# Substitutions in a minibinder against a bacterial peptidase S24/S26 domain

The starting design is an 89-residue minibinder that lies along the strands of a bacterial peptidase S24/S26A/S26B/S26C domain-containing protein.

Target: MARSGENFALRVKGESMRDDGILPGDIVIVHKQSTARNGQTVLALVNQEATIKKYYRKAARIELHPANTEMKPIIVTPKDDFQIQGIVIGLIRHCE

Starting design: MDVEGVPIRGITREQMALYLIYLAENYPDYEVIFLDPSFRRLFRRLRRSREARRRVRRIHRVFHRNWRAIEEAARNGRYLDLDELLRLN

Here is the predicted structure of the unmutated complex.
């Protein structure tokens, strides 16, 4: 029996994952799922705002880390509306 | 917001891999980069498969047959459901 999951594509606009090689203009491929393992690059909604970050679940909190030394992590608090939309599994880059 | 939508969605993991095989073989200006090792393994396995190559040709035909609609949707920020396109064609 074949199993399939929904996958979708998004164009990157920001610089938050630059140091992990995800650049503005790239088209990321996202596998839709609601959970993540530590260190995975996720598409997440935080208070209805979409972001791509590295996901870490700590004992007391969830942290969303950019791969950009000029940016700070998002610390997810109990008052935040947080959802994982999916895992970034690959990307397409136009290299002219 | 860090991202914006692309007009094609609803693709299964296997269908996405087949599409990327098509891109890698026909559009040398585009590079496919993998972040998930299991997805890379799927891509490589399918790339060696005769059955997968027949399916890649079907994806190519569907895209070619619907190219105007895809371009128009992209220009207008609308989405086309690739799973629906593949079922209907």
């Amino acid at each position: 029996m074949a199993r399939s999951g929904e996958n979708f594509a998004l164009r990157v606009k920001g610089e938050s994952m630059r140091d992990d090689g995800i650049l503005p203009g790239d088209i990321v491929i996202v596998h839709k799922q609601s959970t993540a393992r530590n260190g995975q690059t996720v598409l997440a909604l935080v208070n209805q705002e979409a972001t791509i970050k590295k996901y870490y679940r700590k004992a007391a909190r969830i942290e969303l880390h950019p791969a950009n030394t000029e940016m700070k992590p998002i610390i997810v608090t109990p008052k935040d509306d947080f959802q994982i939309q999916g895992i970034v599994i690959g990307l397409i880059r136009h290299c002219e | 917001m860090d991202v914006e939508g692309v007009p094609i969605r609803g693709i299964t993991r296997e269908q996405m891999a087949l599409y990327l095989i098509y891109l890698a073989e026909n559009y040398p200006d585009y590079e496919v980069i993998f972040l998930d090792p299991s997805f890379r393994r799927l891509f490589r396995r399918l790339r060696r498969s005769r059955e997968a190559r027949r399916r890649v040709r079907r994806i190519h035909r569907v895209f070619h047959r619907n190219w105007r609609a895809i371009e128009e949707a992209a220009r207008n920020g609308r989405y086309l459901d690739l799973d629906e396109l593949l079922r209907l064609n």

The binder's N-terminal segment follows target N7 to G14 and also reaches target A50 to K53. Its first helix rests on target I29 and I92, while its second strand and the following loop pair with the target backbone from I89 to C95.

Nothing here is measured in a lab: both structures and outcomes are computed. Each candidate is compared with the incumbent, the best design so far. Residues belong to the binder unless marked as the target's.

## L35Q and F39T

L35 packs against target V88, I89 and G90, and F39 against target I89. With both replaced, the candidate is predicted to bind more weakly and is dropped. No reliable pose emerges. Two polar side chains probably cover this hydrophobic patch poorly, though their effects cannot be separated.

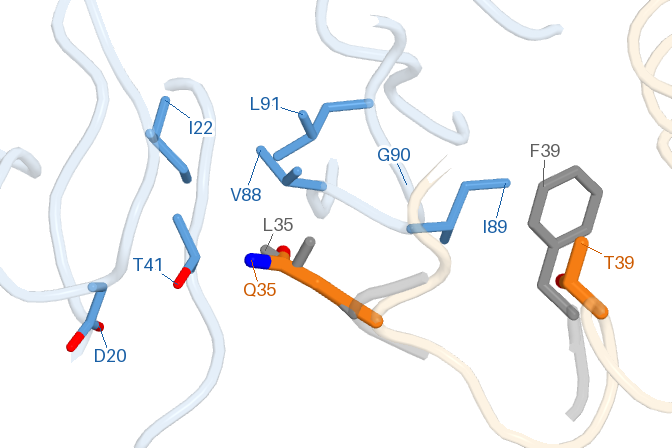
L35Q and F39T near target V88, I89 and G90, with old side chains gray, new ones orange and target residues blue. In every panel, a dashed line is a polar contact in that particular model; the text counts only contacts that most of the models share.

## M1S and L35R

M1 rests on target A50, and L35 on target V88 to G90. Tighter binding is predicted, and the pair becomes the incumbent. S1 hydrogen-bonds to the backbone of target A50. R35 keeps leucine's contacts and adds packing on target I22, a salt bridge to target D20 and a hydrogen bond to target T41. Its length plausibly lets it cover the patch and reach the polar rim, although S1 may contribute.

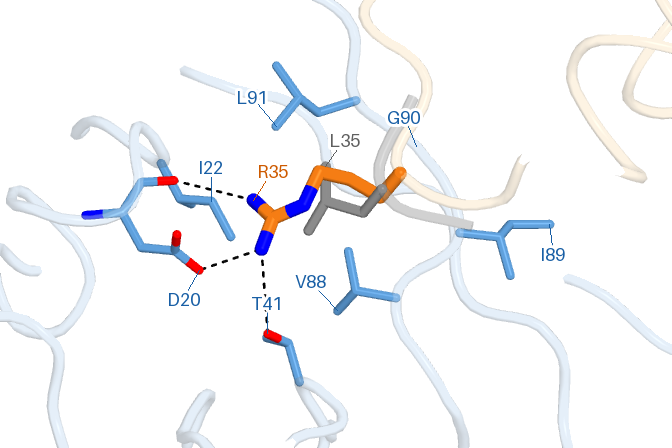
L35R among target D20, I22, T41 and V88 to L91.

## R13K and D36E

R13 touches target H31, while loop residue D36 packs and pairs backbones with target I89. This candidate is predicted to bind more tightly, so both substitutions stay. K13 adds target I89 and E36 adds target I87. Broader coverage of these isoleucines may outweigh the hydrogen bonds lost at S1 and I11.

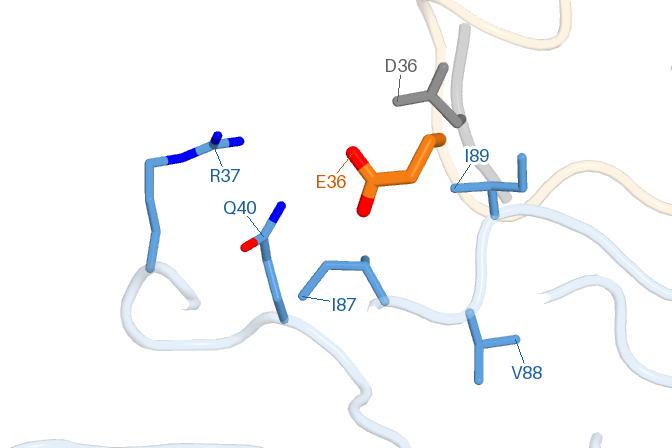
D36E beside target R37, Q40 and I87 to I89.

## G10Q and E36P

G10, in the first strand, pairs with the backbone of target N7, as E36 does with target I89. Predicted binding is far weaker, and neither substitution is kept. The binder has no dependable placement. Proline lacks the backbone NH that pairing can require, and glutamine may crowd position 10; either could be responsible.

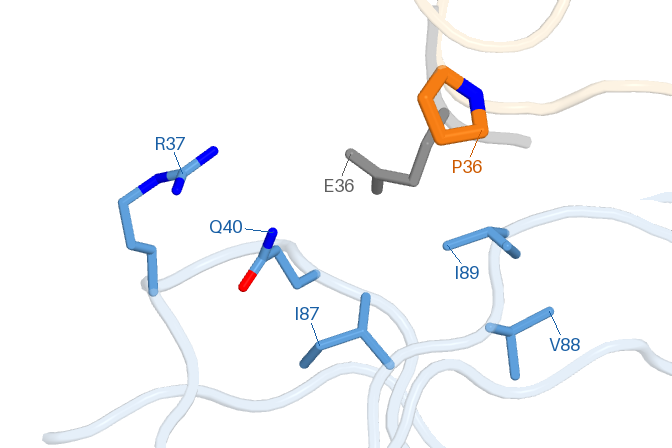
E36P beside target R37, Q40 and I87 to I89.

## D2G

D2 hydrogen-bonds to target S16, T51 and I52, forms a salt bridge with target K53, and pairs with the backbone of target K13, G14 and A50. Predicted binding is about the same, so the incumbent stands. G2 retains only the backbone bonds to target K13 and G14, while distant D81 gains a salt bridge to target R3. The aspartate's network seems dispensable, perhaps because it barely repays the cost of displacing water.

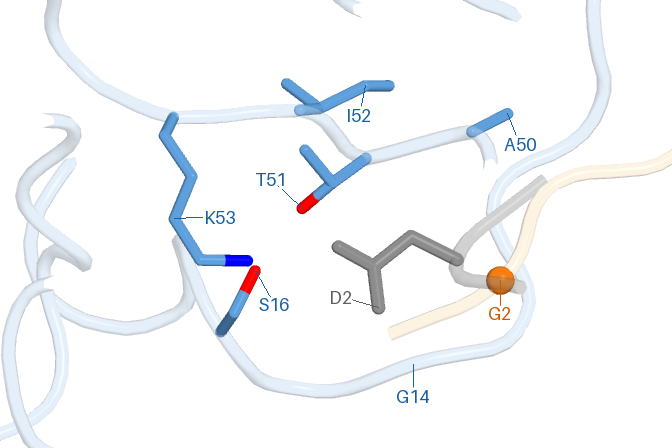
D2G near target G14, S16 and A50 to K53.

## K13E

K13, in the first helix, lies against target H31 and I89. Reversing its charge leaves predicted binding essentially unchanged, and lysine stays. E13 keeps target I89 but trades target H31 for target A2 and R3, forming a salt bridge with the latter. The site apparently offers partners for either charge.

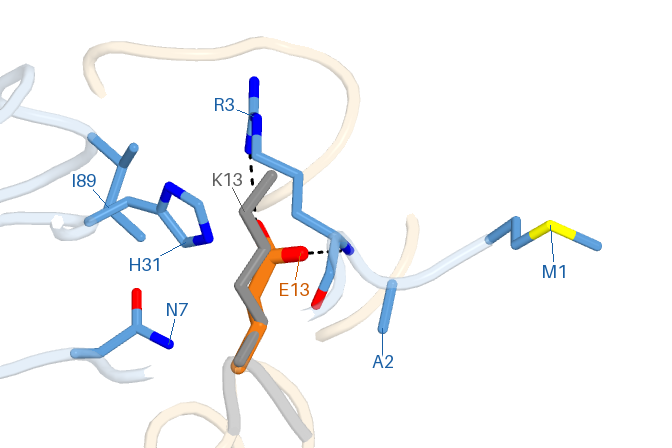
K13E near target A2, R3, H31 and I89.

## G5E and L20I

G5 only grazes target L10, whereas L20 packs from the first helix onto target I29 and I92. The candidate is predicted to bind far more weakly and is set aside. E5 now lies on target L10, I20 loses target I92, and V6 loses target I27. A charge against leucine, lost glycine flexibility or isoleucine's different shape could each disturb the fit.

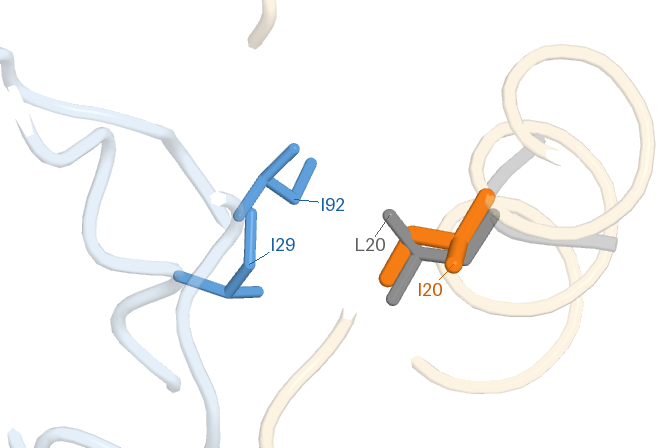
L20I against target I29 and I92.

## G10A and L23V

G10 pairs with the backbone of target N7, and L23 now makes only marginal contact with target I92. The pair is predicted to bind more tightly and is carried forward. Both positions keep the same contacts, which leaves the gain unexplained. Alanine might stiffen the strand, but that effect is not isolated.

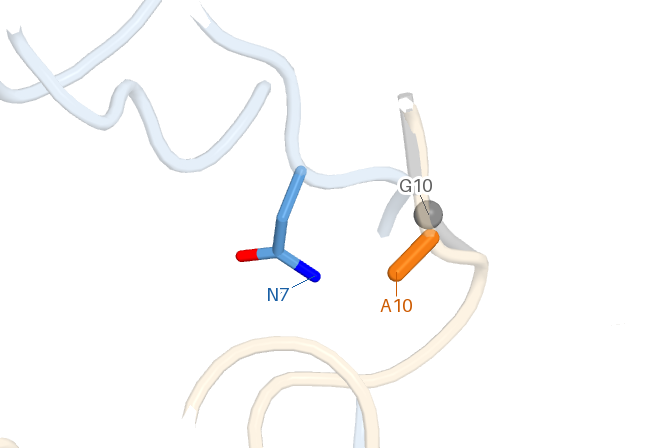
G10A next to target N7.

## I11R

Loop residue I11 brushes target G5, E6 and N7. With arginine here, the model predicts tighter binding, giving a new incumbent. R11 sits near the like-charged target R3, which hardly explains the result. A10 gains another hydrogen bond to target N7 while M16 loses target F8, so the benefit may be indirect.

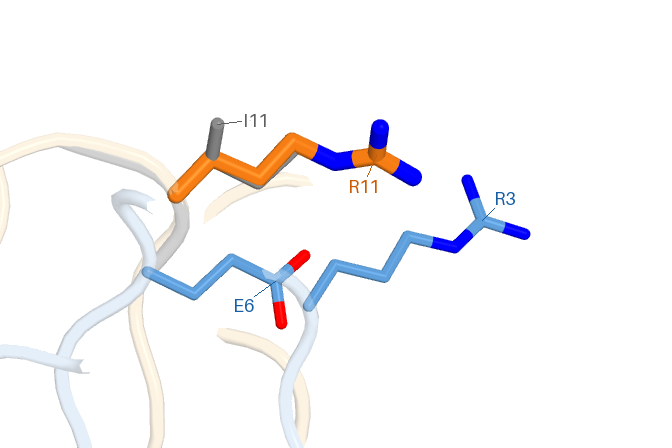
I11R near target R3 and E6.

## P7L and D29G

P7, in the first strand, has no steady target contact, and D29 pairs with the backbone of target C95. Binding is predicted to be tighter, and both substitutions are adopted. L7 forms a backbone bond with target A9 and packs on target I27, while G29 preserves the existing pairing.

Nearby contacts shift: V3 gains target L43, and V6 and M16 gain target F8. V6 gives up its backbone bond to target A9, and E4 its salt bridge to target R11. Replacing proline plausibly improves strand pairing, though G29 may share the credit.

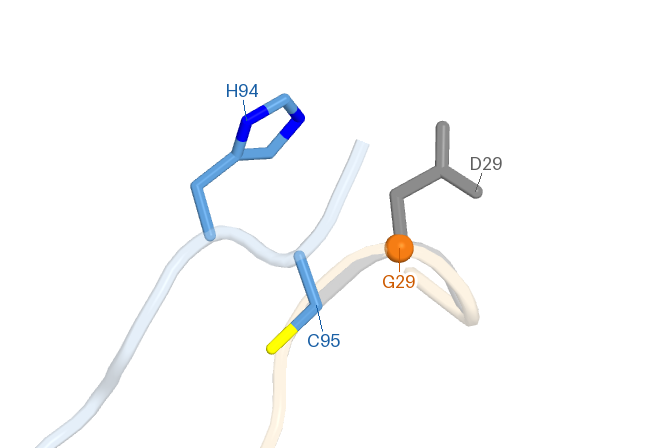
D29G beside target H94 and C95.

## S1V and R9N

The backbone of S1 hydrogen-bonds to target E49, while R9 touches target A2 and forms a salt bridge with target E6. Weaker predicted binding rules this candidate out. V1 has no stable contact, N9 merely skims target N7 and F8, and K13 loses target I89. The missing salt bridge is one plausible cause, the detached terminus another.

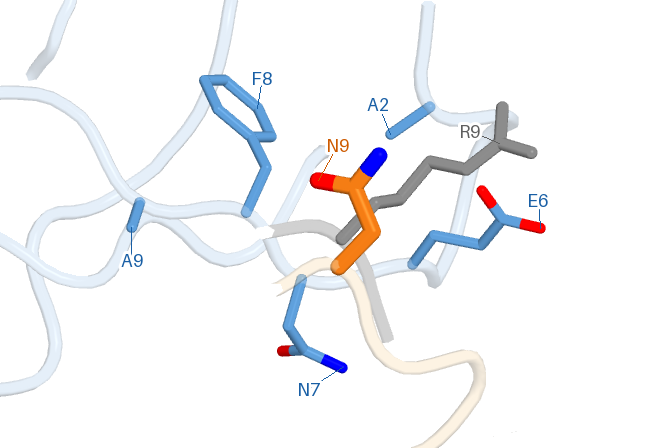
R9N near target A2 and E6 to A9.

## I8Y and K13R

I8 pairs with the backbone of target A9, and K13 packs on target H31 and I89. The candidate is predicted to bind more weakly, so the incumbent remains. Y8 keeps the pairing and adds packing on target A9, while R13 loses target I89. The bulky ring may suit this strand less well than isoleucine, but the two effects are entangled.

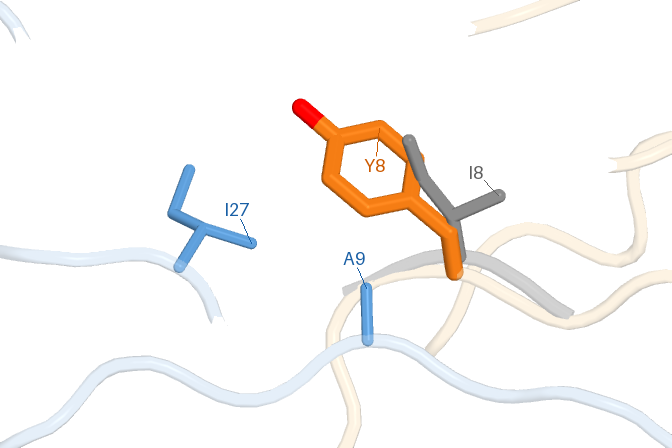
I8Y beside target A9 and I27.

## V6G and K13R

V6 lies on target F8 and L10, and K13 on target H31 and I89. The prediction is about level with the incumbent, which is retained. G6 makes little contact and R13 again loses target I89, but R9 and Y79 pick up target F8, perhaps compensating. Since K13R is tolerated here, I8Y is the likelier cause of the previous decline.

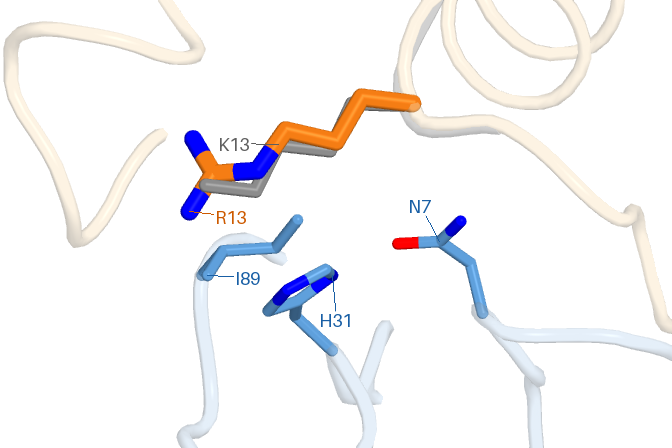
K13R near target N7, H31 and I89.

## V3W and Y30S

V3 nestles among target L10, L43 and I52, while Y30, in the second strand, covers target I92 and H94. Together the substitutions are predicted to weaken binding and are discarded. W3 spreads onto target A50 and T51, and S1 and D2 lose contacts along target E49 to T51. S30 is left with only glancing contacts. Tryptophan may displace the terminus, while serine leaves the other patch less covered.

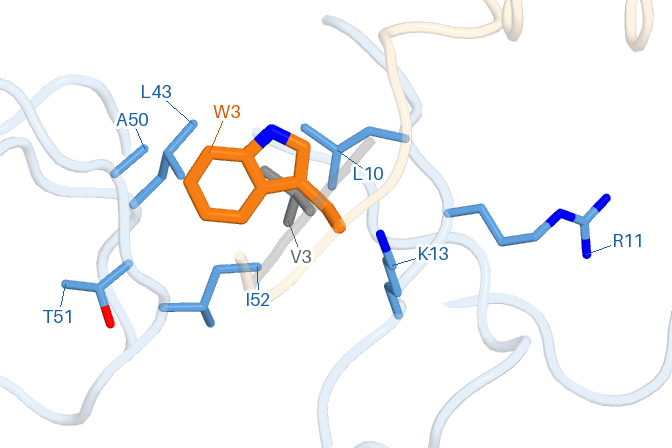
V3W among target L10, L43 and A50 to I52.

## V23Y and Y30S

V23 scarcely reaches target I92, whereas Y30 packs on it and on target H94. Predicted binding holds about steady, and the incumbent stays. Y23 covers both target residues and hydrogen-bonds to the histidine, which S30 and Y27 also touch. A ring from the helix appears to stand in for the one removed from the strand.

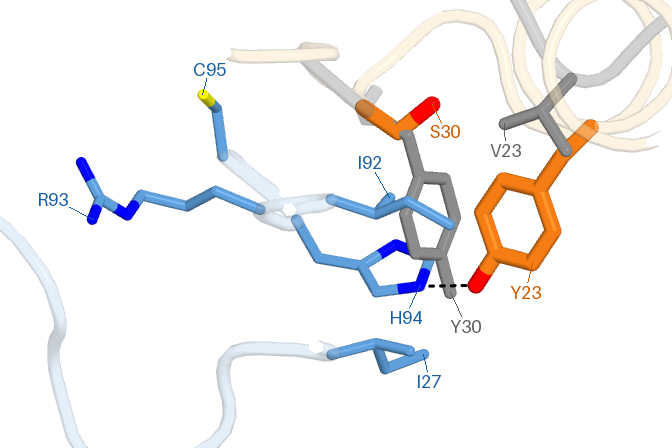
V23Y and Y30S near target I92 to C95.

## R35F and E36D

R35 spans the patch around target V88 and bonds to target D20 and T41. E36 packs on target I87 and I89 and now hydrogen-bonds to target Q40. No clear change in binding is predicted, so neither substitution is adopted. F35 loses the polar bonds but keeps the packing and adds target L91, while D36 retains only target I89. Both still pair with that residue's backbone. Broad coverage at position 35 may therefore matter more than charge.

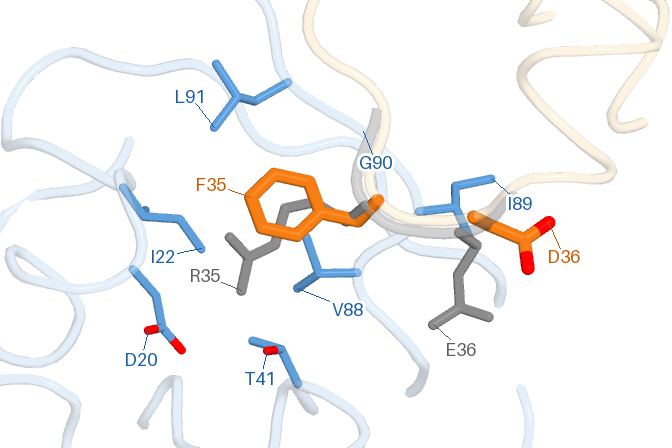
R35F and E36D near target D20, I22, T41 and V88 to L91.

## The resulting design

The best design carries M1S, P7L, G10A, I11R, R13K, L23V, D29G, L35R and D36E. It is predicted to bind far more tightly than the start, with a confidently modelled interface.

Final design: SDVEGVLIRARTKEQMALYLIYVAENYPGYEVIFREPSFRRLFRRLRRSREARRRVRRIHRVFHRNWRAIEEAARNGRYLDLDELLRLN

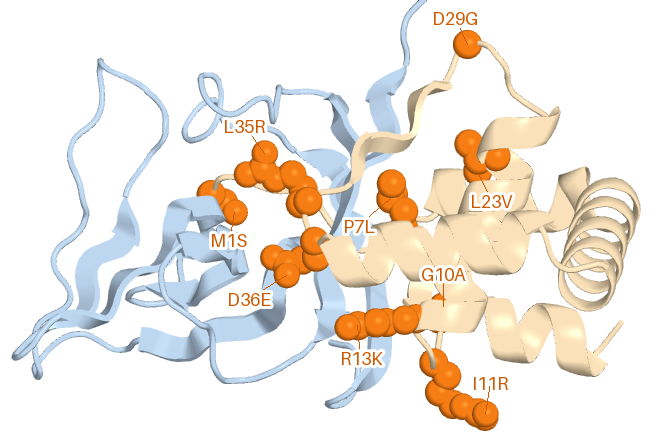
The final complex, with the target pale blue, the binder pale orange and side chains that differ from the start as orange spheres.

## What the target wants

The predictions favor backbone pairing along two stretches: positions 7 to 10 with target N7 and A9, and positions 29 to 36 with target I89 to C95. Leucine at 7, isoleucine at 8 and alanine at 10 suit the first stretch.

They also favor well-fitted hydrophobic cover: valine at 3 near target L10 and I52, leucine at 20 over target I29 and I92, phenylalanine at 39 on target I89, and an aromatic ring from 30 or 23 over target I92 and H94. Position 35 suits a large side chain, arginine or phenylalanine.

Charge is less predictable. Arginine is favored at 11 and possibly at 9, but position 13 accepts either sign and position 2 can lose its salt bridge.

The predictions argue against proline in the paired stretches, bulkier residues at 3, 5 and 8, glutamine at 10, and small or midsize polar residues at 35 and 39. These warnings come from paired substitutions, so each is tentative on its own.